# Side-chain swaps in a minibinder against phasin

The target is a phasin from Alphaproteobacteria, in a sequence that may cover just one domain: MATDKSGFEVPEQMREMAEKSVDQARQAFDEFISVTQKAVSSAEEGATAVQSGASDIQRKSLSYAEENIEAAFGFAQSLVKAKDMEEMSALQQDFMKKQMETLGEQSRELSDRAVKAAQDAGESAKS

The starting design is a minibinder of 70 residues: MSKSSVLEKLLEIMAEFRERSNKFTRLVKKEEKDKGKKGHPGGSSSSPPEAVSAILENALDFTEPLMSLL

Modelled complex:
Amino acid sequence: MATDKSGFEVPEQMREMAEKSVDQARQAFDEFISVTQKAVSSAEEGATAVQSGASDIQRKSLSYAEENIEAAFGFAQSLVKAKDMEEMSALQQDFMKKQMETLGEQSRELSDRAVKAAQDAGESAKS
Amino acid sequence: MSKSSVLEKLLEIMAEFRERSNKFTRLVKKEEKDKGKKGHPGGSSSSPPEAVSAILENALDFTEPLMSLL
């Protein structure tokens, strides 16, 4: 009965709702990634050499998306547990820095793979 | 900005991501059923390249608001 201490209980109820919301979003994402991975695997069964280069880029892109979303969930869970705004600000700054670095690395890797796939396709056409 | 305001924004971002993920899951599953009925029609909106593009876009729509939450 006595769970209502106004002002004191409101932040905890919000924390519990936020934690549940993060869990539900994670479950929805897990289902989405699972069905997408199966669709990619099915398409790969009929792939040609040219389509293999495109499939490699698709797989790498999917892996990067998964990595980025998992990092975002880790950040969200940390925000739910943070004790004050100073901690929340520090967590966000760390997340921003890491994500900007990660996105740069991922973009460069995808560009390198795209160049290689184009080169391999051009070499195959010449043979 | 207060702790409660941050958590409210987080709730909204999570709800939007969940709904978008559920929408795309339904689209991918529908395409898989349609392929089973008629073989492999090309050029559908839920083909593997389009599903991968949707997950990349969904990831950006998720992470960008989080990076600017505060």
């Amino acid at each position: 009965m006595a769970t209502d201490k106004s002002g004191f209980e409101v932040p905890e109820q919000m924390r519990e709702m936020a934690e549940k919301s993060v869990d539900q979003a994670r479950q929805a994402f897990d289902e989405f990634i699972s069905v997408t991975q199966k669709a990619v695997s099915s398409a790969e069964e009929g792939a040609t050499a040219v389509q293999s280069g495109a499939s490699d880029i698709q797989r790498k892109s999917l892996s990067y998306a998964e990595e980025n979303i998992e990092a975002a969930f880790g950040f969200a869970q940390s925000l739910v547990k943070a004790k004050d705004m100073e901690e929340m600000s520090a967590l966000q700054q760390d997340f921003m820095k890491k994500q900007m670095e990660t996105l740069g690395e991922q973009s460069r890797e995808l560009s390198d793979r795209a160049v290689k796939a184009a080169q391999d396709a051009g070499e195959s056409a010449k043979s | 900005m207060s702790k409660s305001s941050v958590l409210e924004k987080l709730l909204e971002i999570m709800a939007e991501f969940r709904e978008r993920s559920n929408k795309f899951t339904r689209l991918v599953k529908k395409e898989e059923k349609d392929k089973g009925k008629k073989g492999h029609p090309g050029g559908s909106s839920s083909s593997p390249p389009e599903a991968v593009s949707a997950i990349l876009e969904n990831a950006l729509d998720f992470t960008e608001p989080l990076m600017s939450l505060l």

The site is largely helical and rich in nonpolar side chains. The binder's first helix runs from the target's M85, M88 and M14 past A25 and F32 to V35. Its second helix, reached through a flexible linker, leads back from the target's V40 past L62, I69 and F75 toward Q92.

All structures and effects described here come from computation, with none measured in an experiment. Each trial applies one or more swaps to the reference, meaning the best design so far, and is compared with it.

## The helix ends and their neighbours

Trial 1 combines V6A and L7P in the first helix and is predicted to destabilize the complex severely. In the reference, binder V6 rests on the target's M85 and M88, and binder L7 on its M14, R15, A18 and M88. The variant cannot be placed reliably. Alanine offers less nonpolar surface and proline interrupts helical hydrogen bonding, so either could be responsible. The starting design remains the reference.

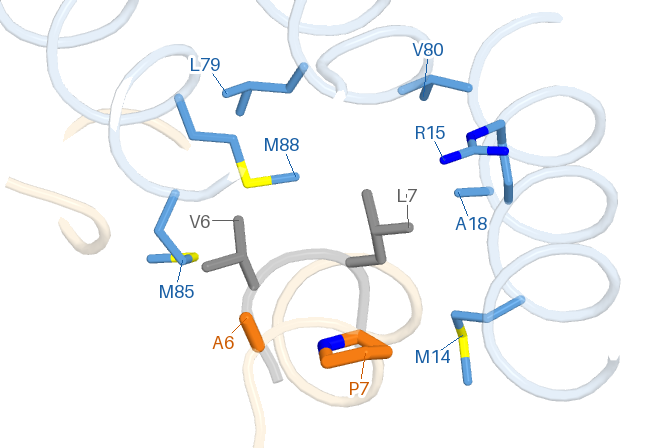
V6A and L7P, laid onto the earlier pose near target M14, A18, M85 and M88, with old side chains in gray, new ones in orange and target residues in blue. These views use one predicted model apiece and draw its polar contacts as dashes; the text counts only contacts that most of the models share.

In trial 2, L69F leaves the predicted stability about the same. The leucine, in the binder's tail, only grazes the target's L79 and Q92, whereas phenylalanine settles against its F75 and L79. Meanwhile binder L70 loses target S89, which may offset the gain. The swap is not kept.

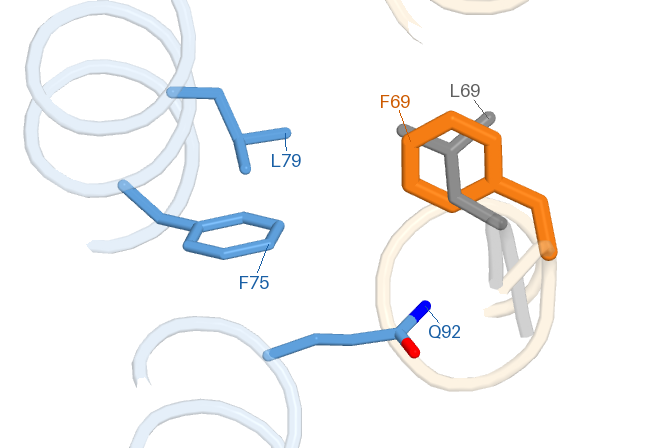
L69F beside target F75, L79 and Q92.

Trial 3 pairs N22D with V52A, and the variant is expected to bind much as the reference does. Binder position 22 skims target A28 as either residue. In the second helix, valine's faint contacts with the target's T36, V40, Q58, S61 and L62 give way to alanine resting on Q58. That helix gains target A65 and N68 but loses A39 and V40, suggesting a small resettling without net benefit. Neither swap is retained.

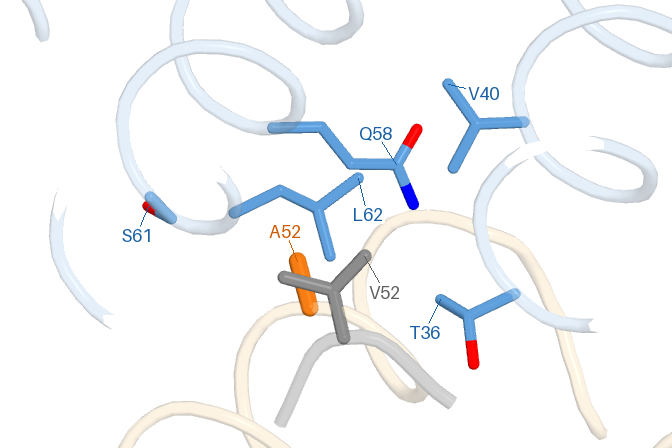
V52A among target T36, V40, Q58, S61 and L62.

With E8L and L66P, trial 4 is expected to give a far weaker binder. Binder position 8 touches target M14 before and after, but proline at 66 gives up the leucine's hold on the target's A72 and F75. Farther away, binder P48 loses target A39 and V40. A proline disturbing the second helix is the likelier cause, although the pairing prevents proof. Both swaps are dropped.

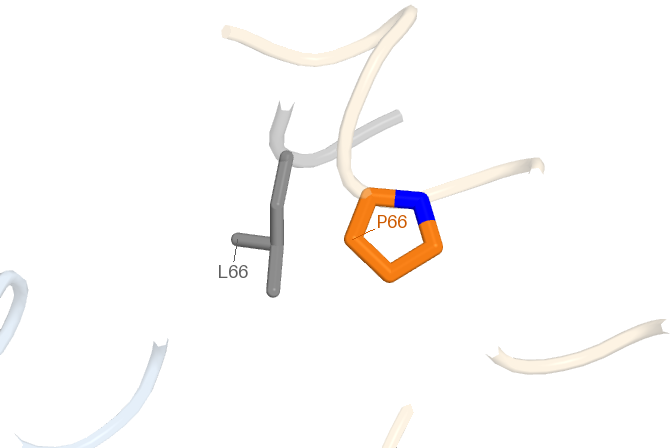
L66P, with the old binder laid onto the new pose and no target residue near enough to draw.

## Along the first helix

A15M, in trial 5, has no appreciable effect on predicted stability and is set aside. The binder's alanine lies just within reach of target S21, while methionine finds no lasting partner, and binder L11 loses target A18. The longer side chain probably points away from the interface.

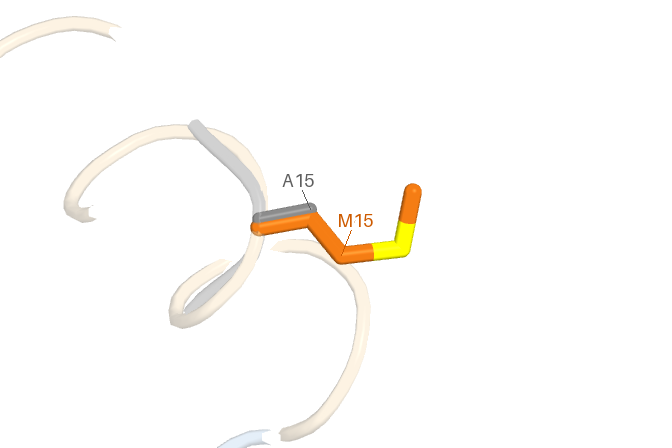
A15M, with no target residue close enough to be shown.

Trial 6 introduces L10I, and the expected binding strength hardly moves. Leucine meets target A76, whereas its β-branched isomer meets L79. Binder L7 trades target M88 for V80, and binder K3 loses target D84. One nonpolar fit seems to replace another of similar worth, and the reference stands.

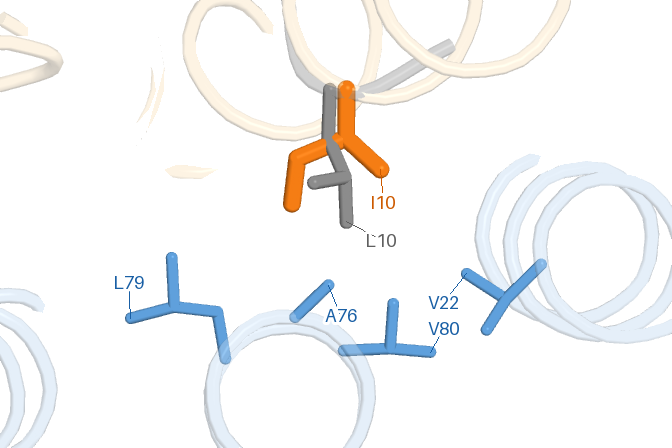
L10I near target V22, A76, L79 and V80.

In trial 7, K3P and R18E together are predicted neither to stabilize nor to destabilize the complex. Proline gives up the lysine's hydrogen bond to the backbone of target K83, but keeps the target's D84, M85 and M88 and adds its V10. So near the start of a helix, proline is usually easy to accommodate. Glutamate at 18 loses the hydrogen bond to target Q24 yet still lies against Q24, A25 and A28. Both bonds appear dispensable, though neither swap is adopted.

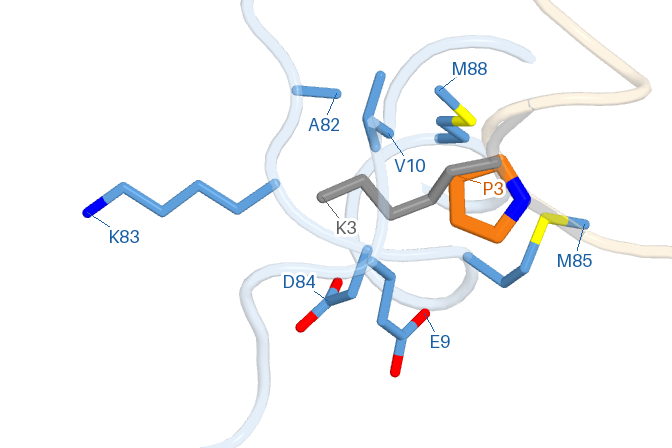
K3P near target V10, K83, D84, M85 and M88.

## The faces around target F32 and F75

Trial 8 makes the swap I55V in the second helix, which is predicted to stabilize the complex. Isoleucine contacts the target's F32, I33 and L62. Valine keeps F32 and L62 and exchanges I33 for T36, while the distant binder L7 gains target V80. Valine is also nonpolar and β-branched but one carbon smaller, which may let the helix seat more comfortably. This variant becomes the reference.

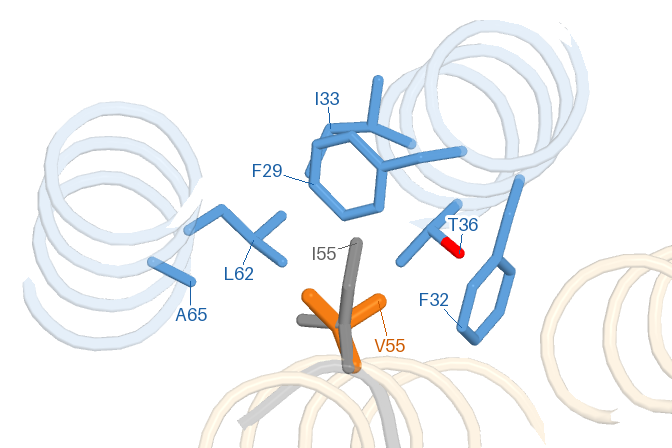
I55V surrounded by target F29, F32, I33, T36, L62 and A65.

N58E and L66F make up trial 9, and the result is expected to be a weaker binder. The asparagine brushes target F32, but glutamate has no stable partner. Phenylalanine at 66 keeps the target's A72 and F75 and reaches F95 too. Elsewhere binder L56 and A59 gain contacts, while binder S21, V52 and V55 lose target F32, L62 and T36, respectively. The bulkier ring may shift the helix, or the new charge may sit poorly near nonpolar surface. Neither swap is carried forward.

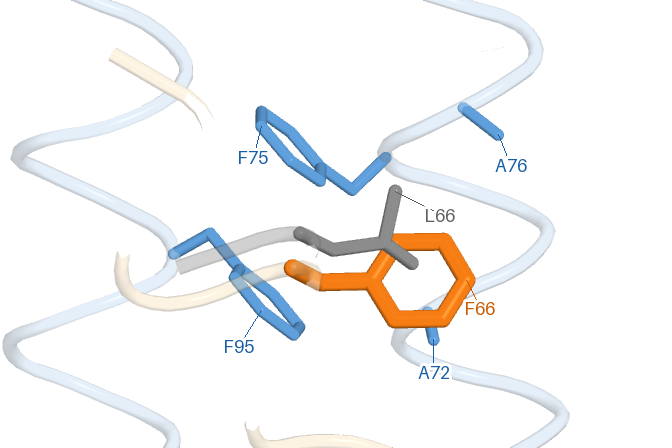
L66F against target A72, F75, A76 and F95.

For trial 10 the swaps are L7Q and L66V, and a large destabilization is predicted. In the reference, binder L7 contacts the target's M14 and V80, and binder L66 its A72 and F75, but the variant adopts no dependable binding position. Glutamine brings a polar group to a nonpolar patch, and valine is shorter than leucine and less suited to a helix. Their effects cannot be separated, and both leucines stay.

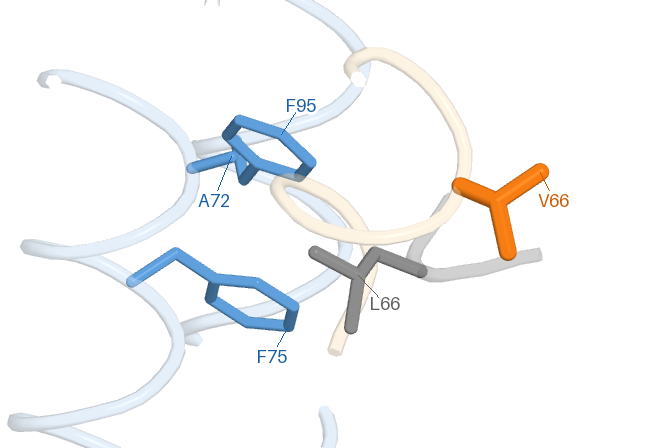
L66V, laid onto the earlier pose near target A72, F75 and F95.

## The chain ends and the span from target S21 to V40

Trial 11 tests S2N, with essentially no change in predicted stability. Serine and asparagine both lie at the fringe of target M85, which binder M1 now contacts. An exchange of small polar residues at a loose terminus plausibly matters little, and it is not kept.

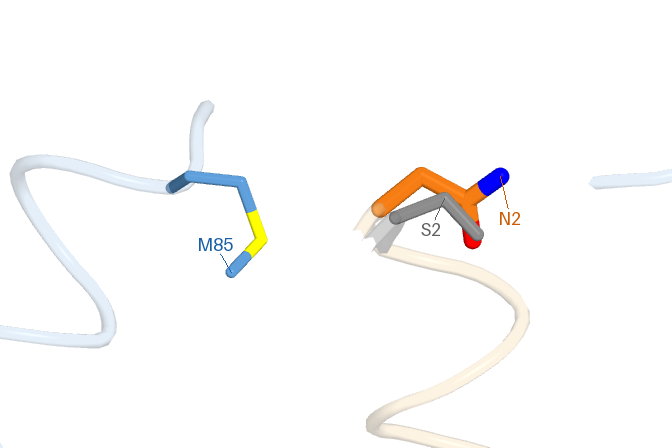
S2N next to target M85.

Trial 12 brings together M14L and P48A, and the variant is expected to be a stronger binder. In the first helix, leucine keeps the methionine's contacts with the target's S21 and V22 but not those with A25 and F73. At the start of the second helix, alanine keeps target A39 and V40 and releases A43. Binder A51 now meets target T36, and binder N58 meets target F32. Leucine's lower flexibility might help, as might a second helix freer to settle without proline, but neither swap can be credited alone. Both join I55V in the new reference.

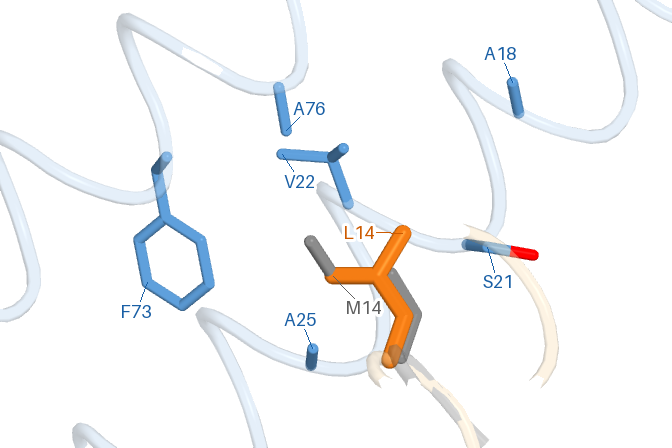
M14L near target A18, S21, V22, A25, F73 and A76.

When S2N is combined with E32M in trial 13, the expected binding is comparable to that of the reference. Binder position 2 again only grazes target M85. Methionine at 32 keeps the glutamate's contact with target A39 and adds K38. Extra packing at this probably exposed end of the first helix seems to be worth little, and the pair is discarded.

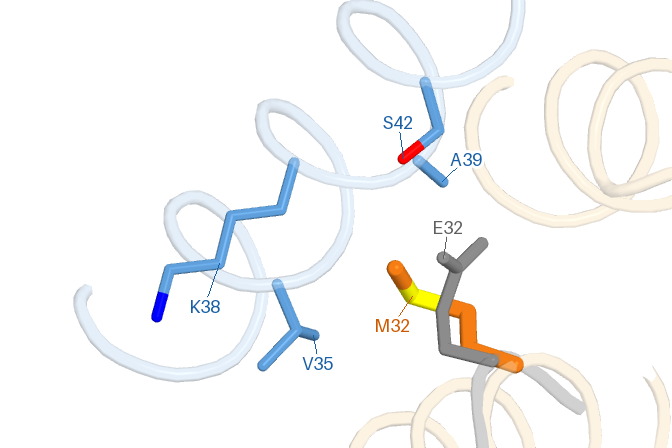
E32M beside target V35, K38, A39 and S42.

M1P and S68E, in trial 14, leave the complex about as stable as before in the prediction. Proline rests on target M85, which the methionine hardly reaches, and binder position 68 stays at the margin of target Q92 despite its new charge. Both positions appear peripheral, and the reference is unchanged.

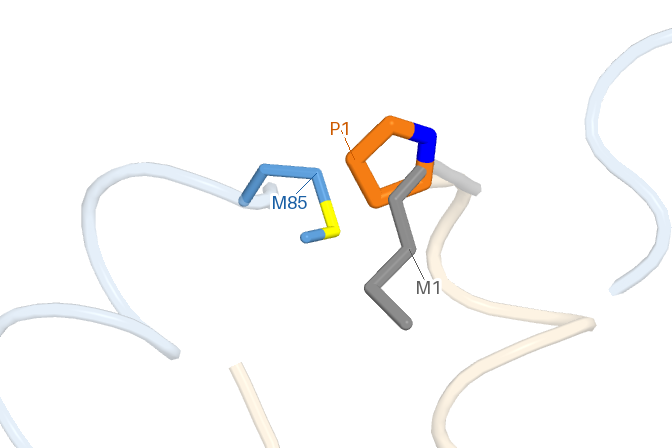
M1P alongside target M85.

Trial 15 joins F24N to L70Q, and the variant is expected to be neither a stronger nor a weaker binder. Asparagine still touches target F32, as the aromatic ring does. Glutamine gives up the terminal leucine's packing on the target's M88, S89 and Q92, along with its backbone hydrogen bond to Q92, while binder F17 gains target A25. The contacts do not readily explain why these losses cost so little. Neither swap is taken up.

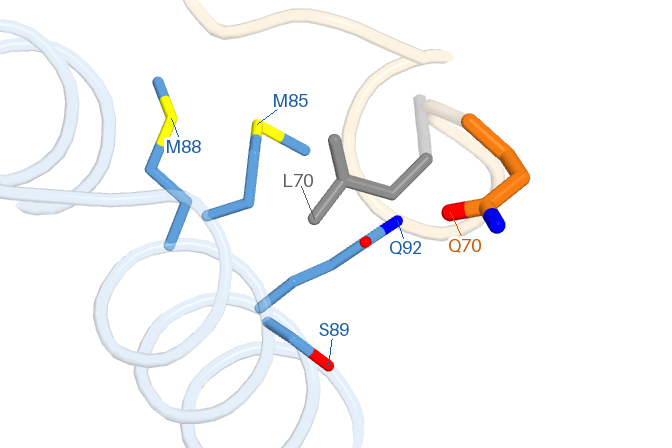
L70Q near target M85, M88, S89 and Q92.

## The surface from target I69 to A76

In trial 16, L10W is predicted to destabilize the complex strongly. The binder's leucine sits against target A76, whereas with tryptophan no credible arrangement of the complex emerges. Since isoleucine is tolerated here, the likely problem is size, with too little room for an indole ring. Leucine is retained.

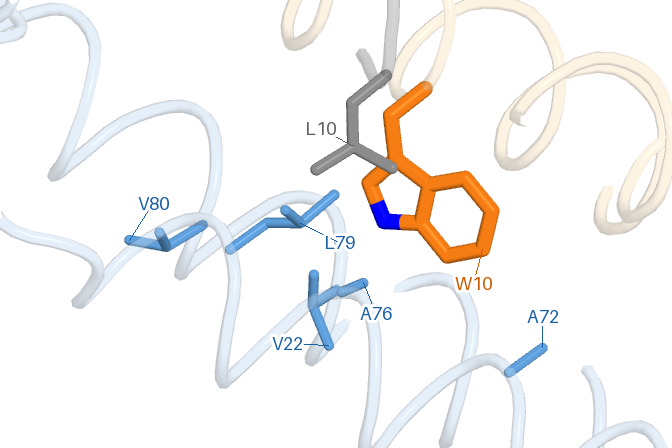
L10W among target V22, A72, A76, L79 and V80.

F62W, the swap in trial 17, is expected to produce a much weaker binder. Tryptophan touches the same target residues as phenylalanine, namely I69, A72 and F73, and the only loss is between binder R18 and target A28. These contacts do not account for so large an effect, though the wider ring may fit with strain or bury its NH group without a partner. Phenylalanine stays.

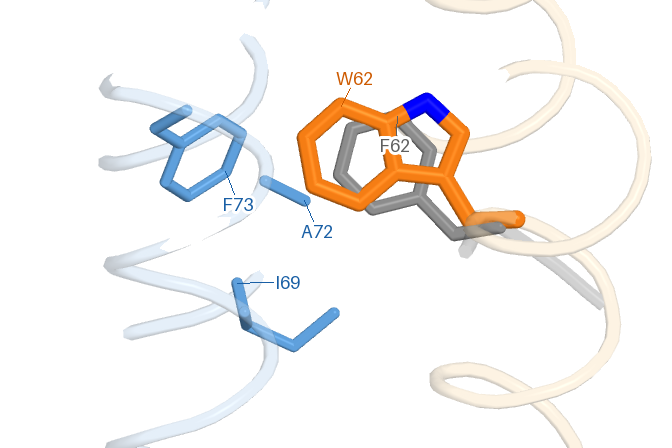
F62W against target I69, A72 and F73.

## The rim and the linker

Trial 18 combines K3P with F24N, and predicted stability holds roughly level. In this reference, binder K3 hydrogen-bonds to the backbone of target A82 and rests on M88. Proline forfeits the bond but lies against the target's D84, M85 and M88, and asparagine at 24 again keeps target F32. Both positions look permissive, but the swaps are not adopted.

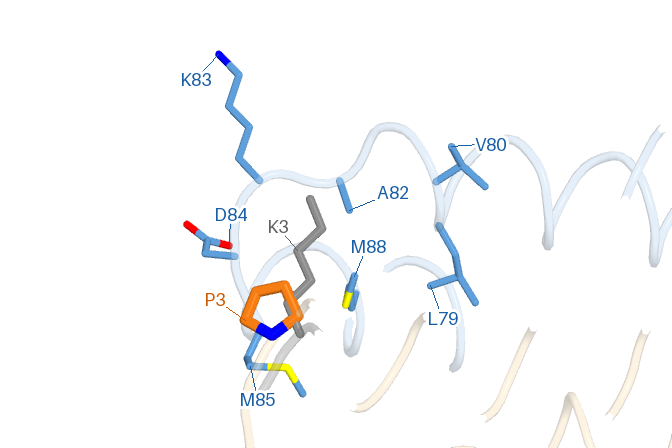
K3P near target A82, K83, D84, M85 and M88.

With S44K, trial 19 brings no meaningful change in expected binding. Neither serine nor lysine at this linker position holds a contact with the target, so the added charge probably faces solvent. Binder R18 loses target A28, here without evident cost, and the reference stands.

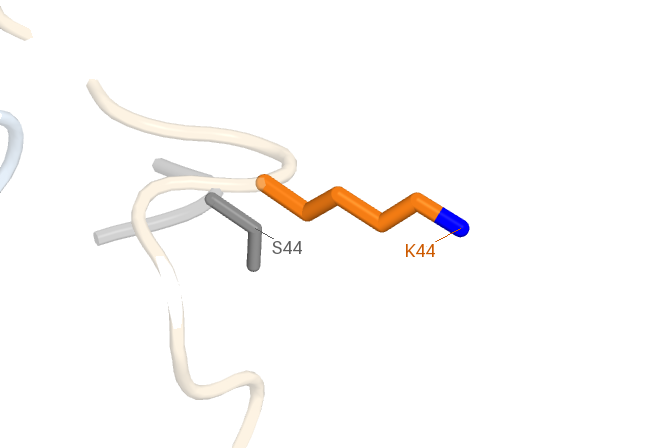
S44K, with no target residue within drawing range.

## The resulting interface

The best design overall comes from trial 12 and carries M14L, P48A and I55V: MSKSSVLEKLLEILAEFRERSNKFTRLVKKEEKDKGKKGHPGGSSSSAPEAVSAVLENALDFTEPLMSLL

It is expected to be a stronger binder than the starting design, and its interface is modelled with confidence.

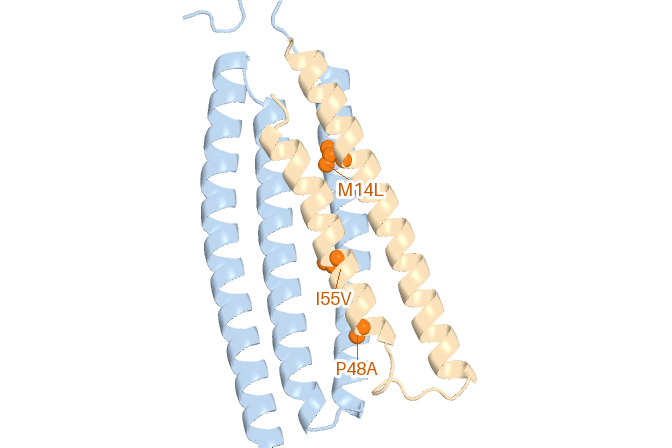
The whole final complex, with the target in pale blue, the binder in pale orange and the side chains that differ from the start as orange spheres.

The predictions favor two intact helices presenting nonpolar side chains of moderate size. In the first, binder L10 against target A76 can be leucine or isoleucine, but tryptophan should be avoided. In the second, binder position 62 favors phenylalanine over tryptophan against target I69, A72 and F73, and position 55 favors valine over isoleucine against target F32, T36 and L62. Leucine at binder position 14 and alanine at 48 are favored as a pair.

Binder L7, on target M14, V80 and M88, and binder L66, on target A72 and F75, are best left as leucine. Every variant altering either is predicted to be weaker, although each carries a second swap. Binder F17, on target F29, I69 and F73, and binder K29, in a salt bridge with target E31, also contribute contacts but are untested.

The chain ends, linker position 44 and binder positions 15, 18, 22, 24 and 32 tolerate the swaps tried, and added contacts at the periphery bring no predicted gain. Overall, the predictions favor a close fit along the nonpolar surface, without oversized rings and without proline at helical contacts such as binder positions 7 and 66.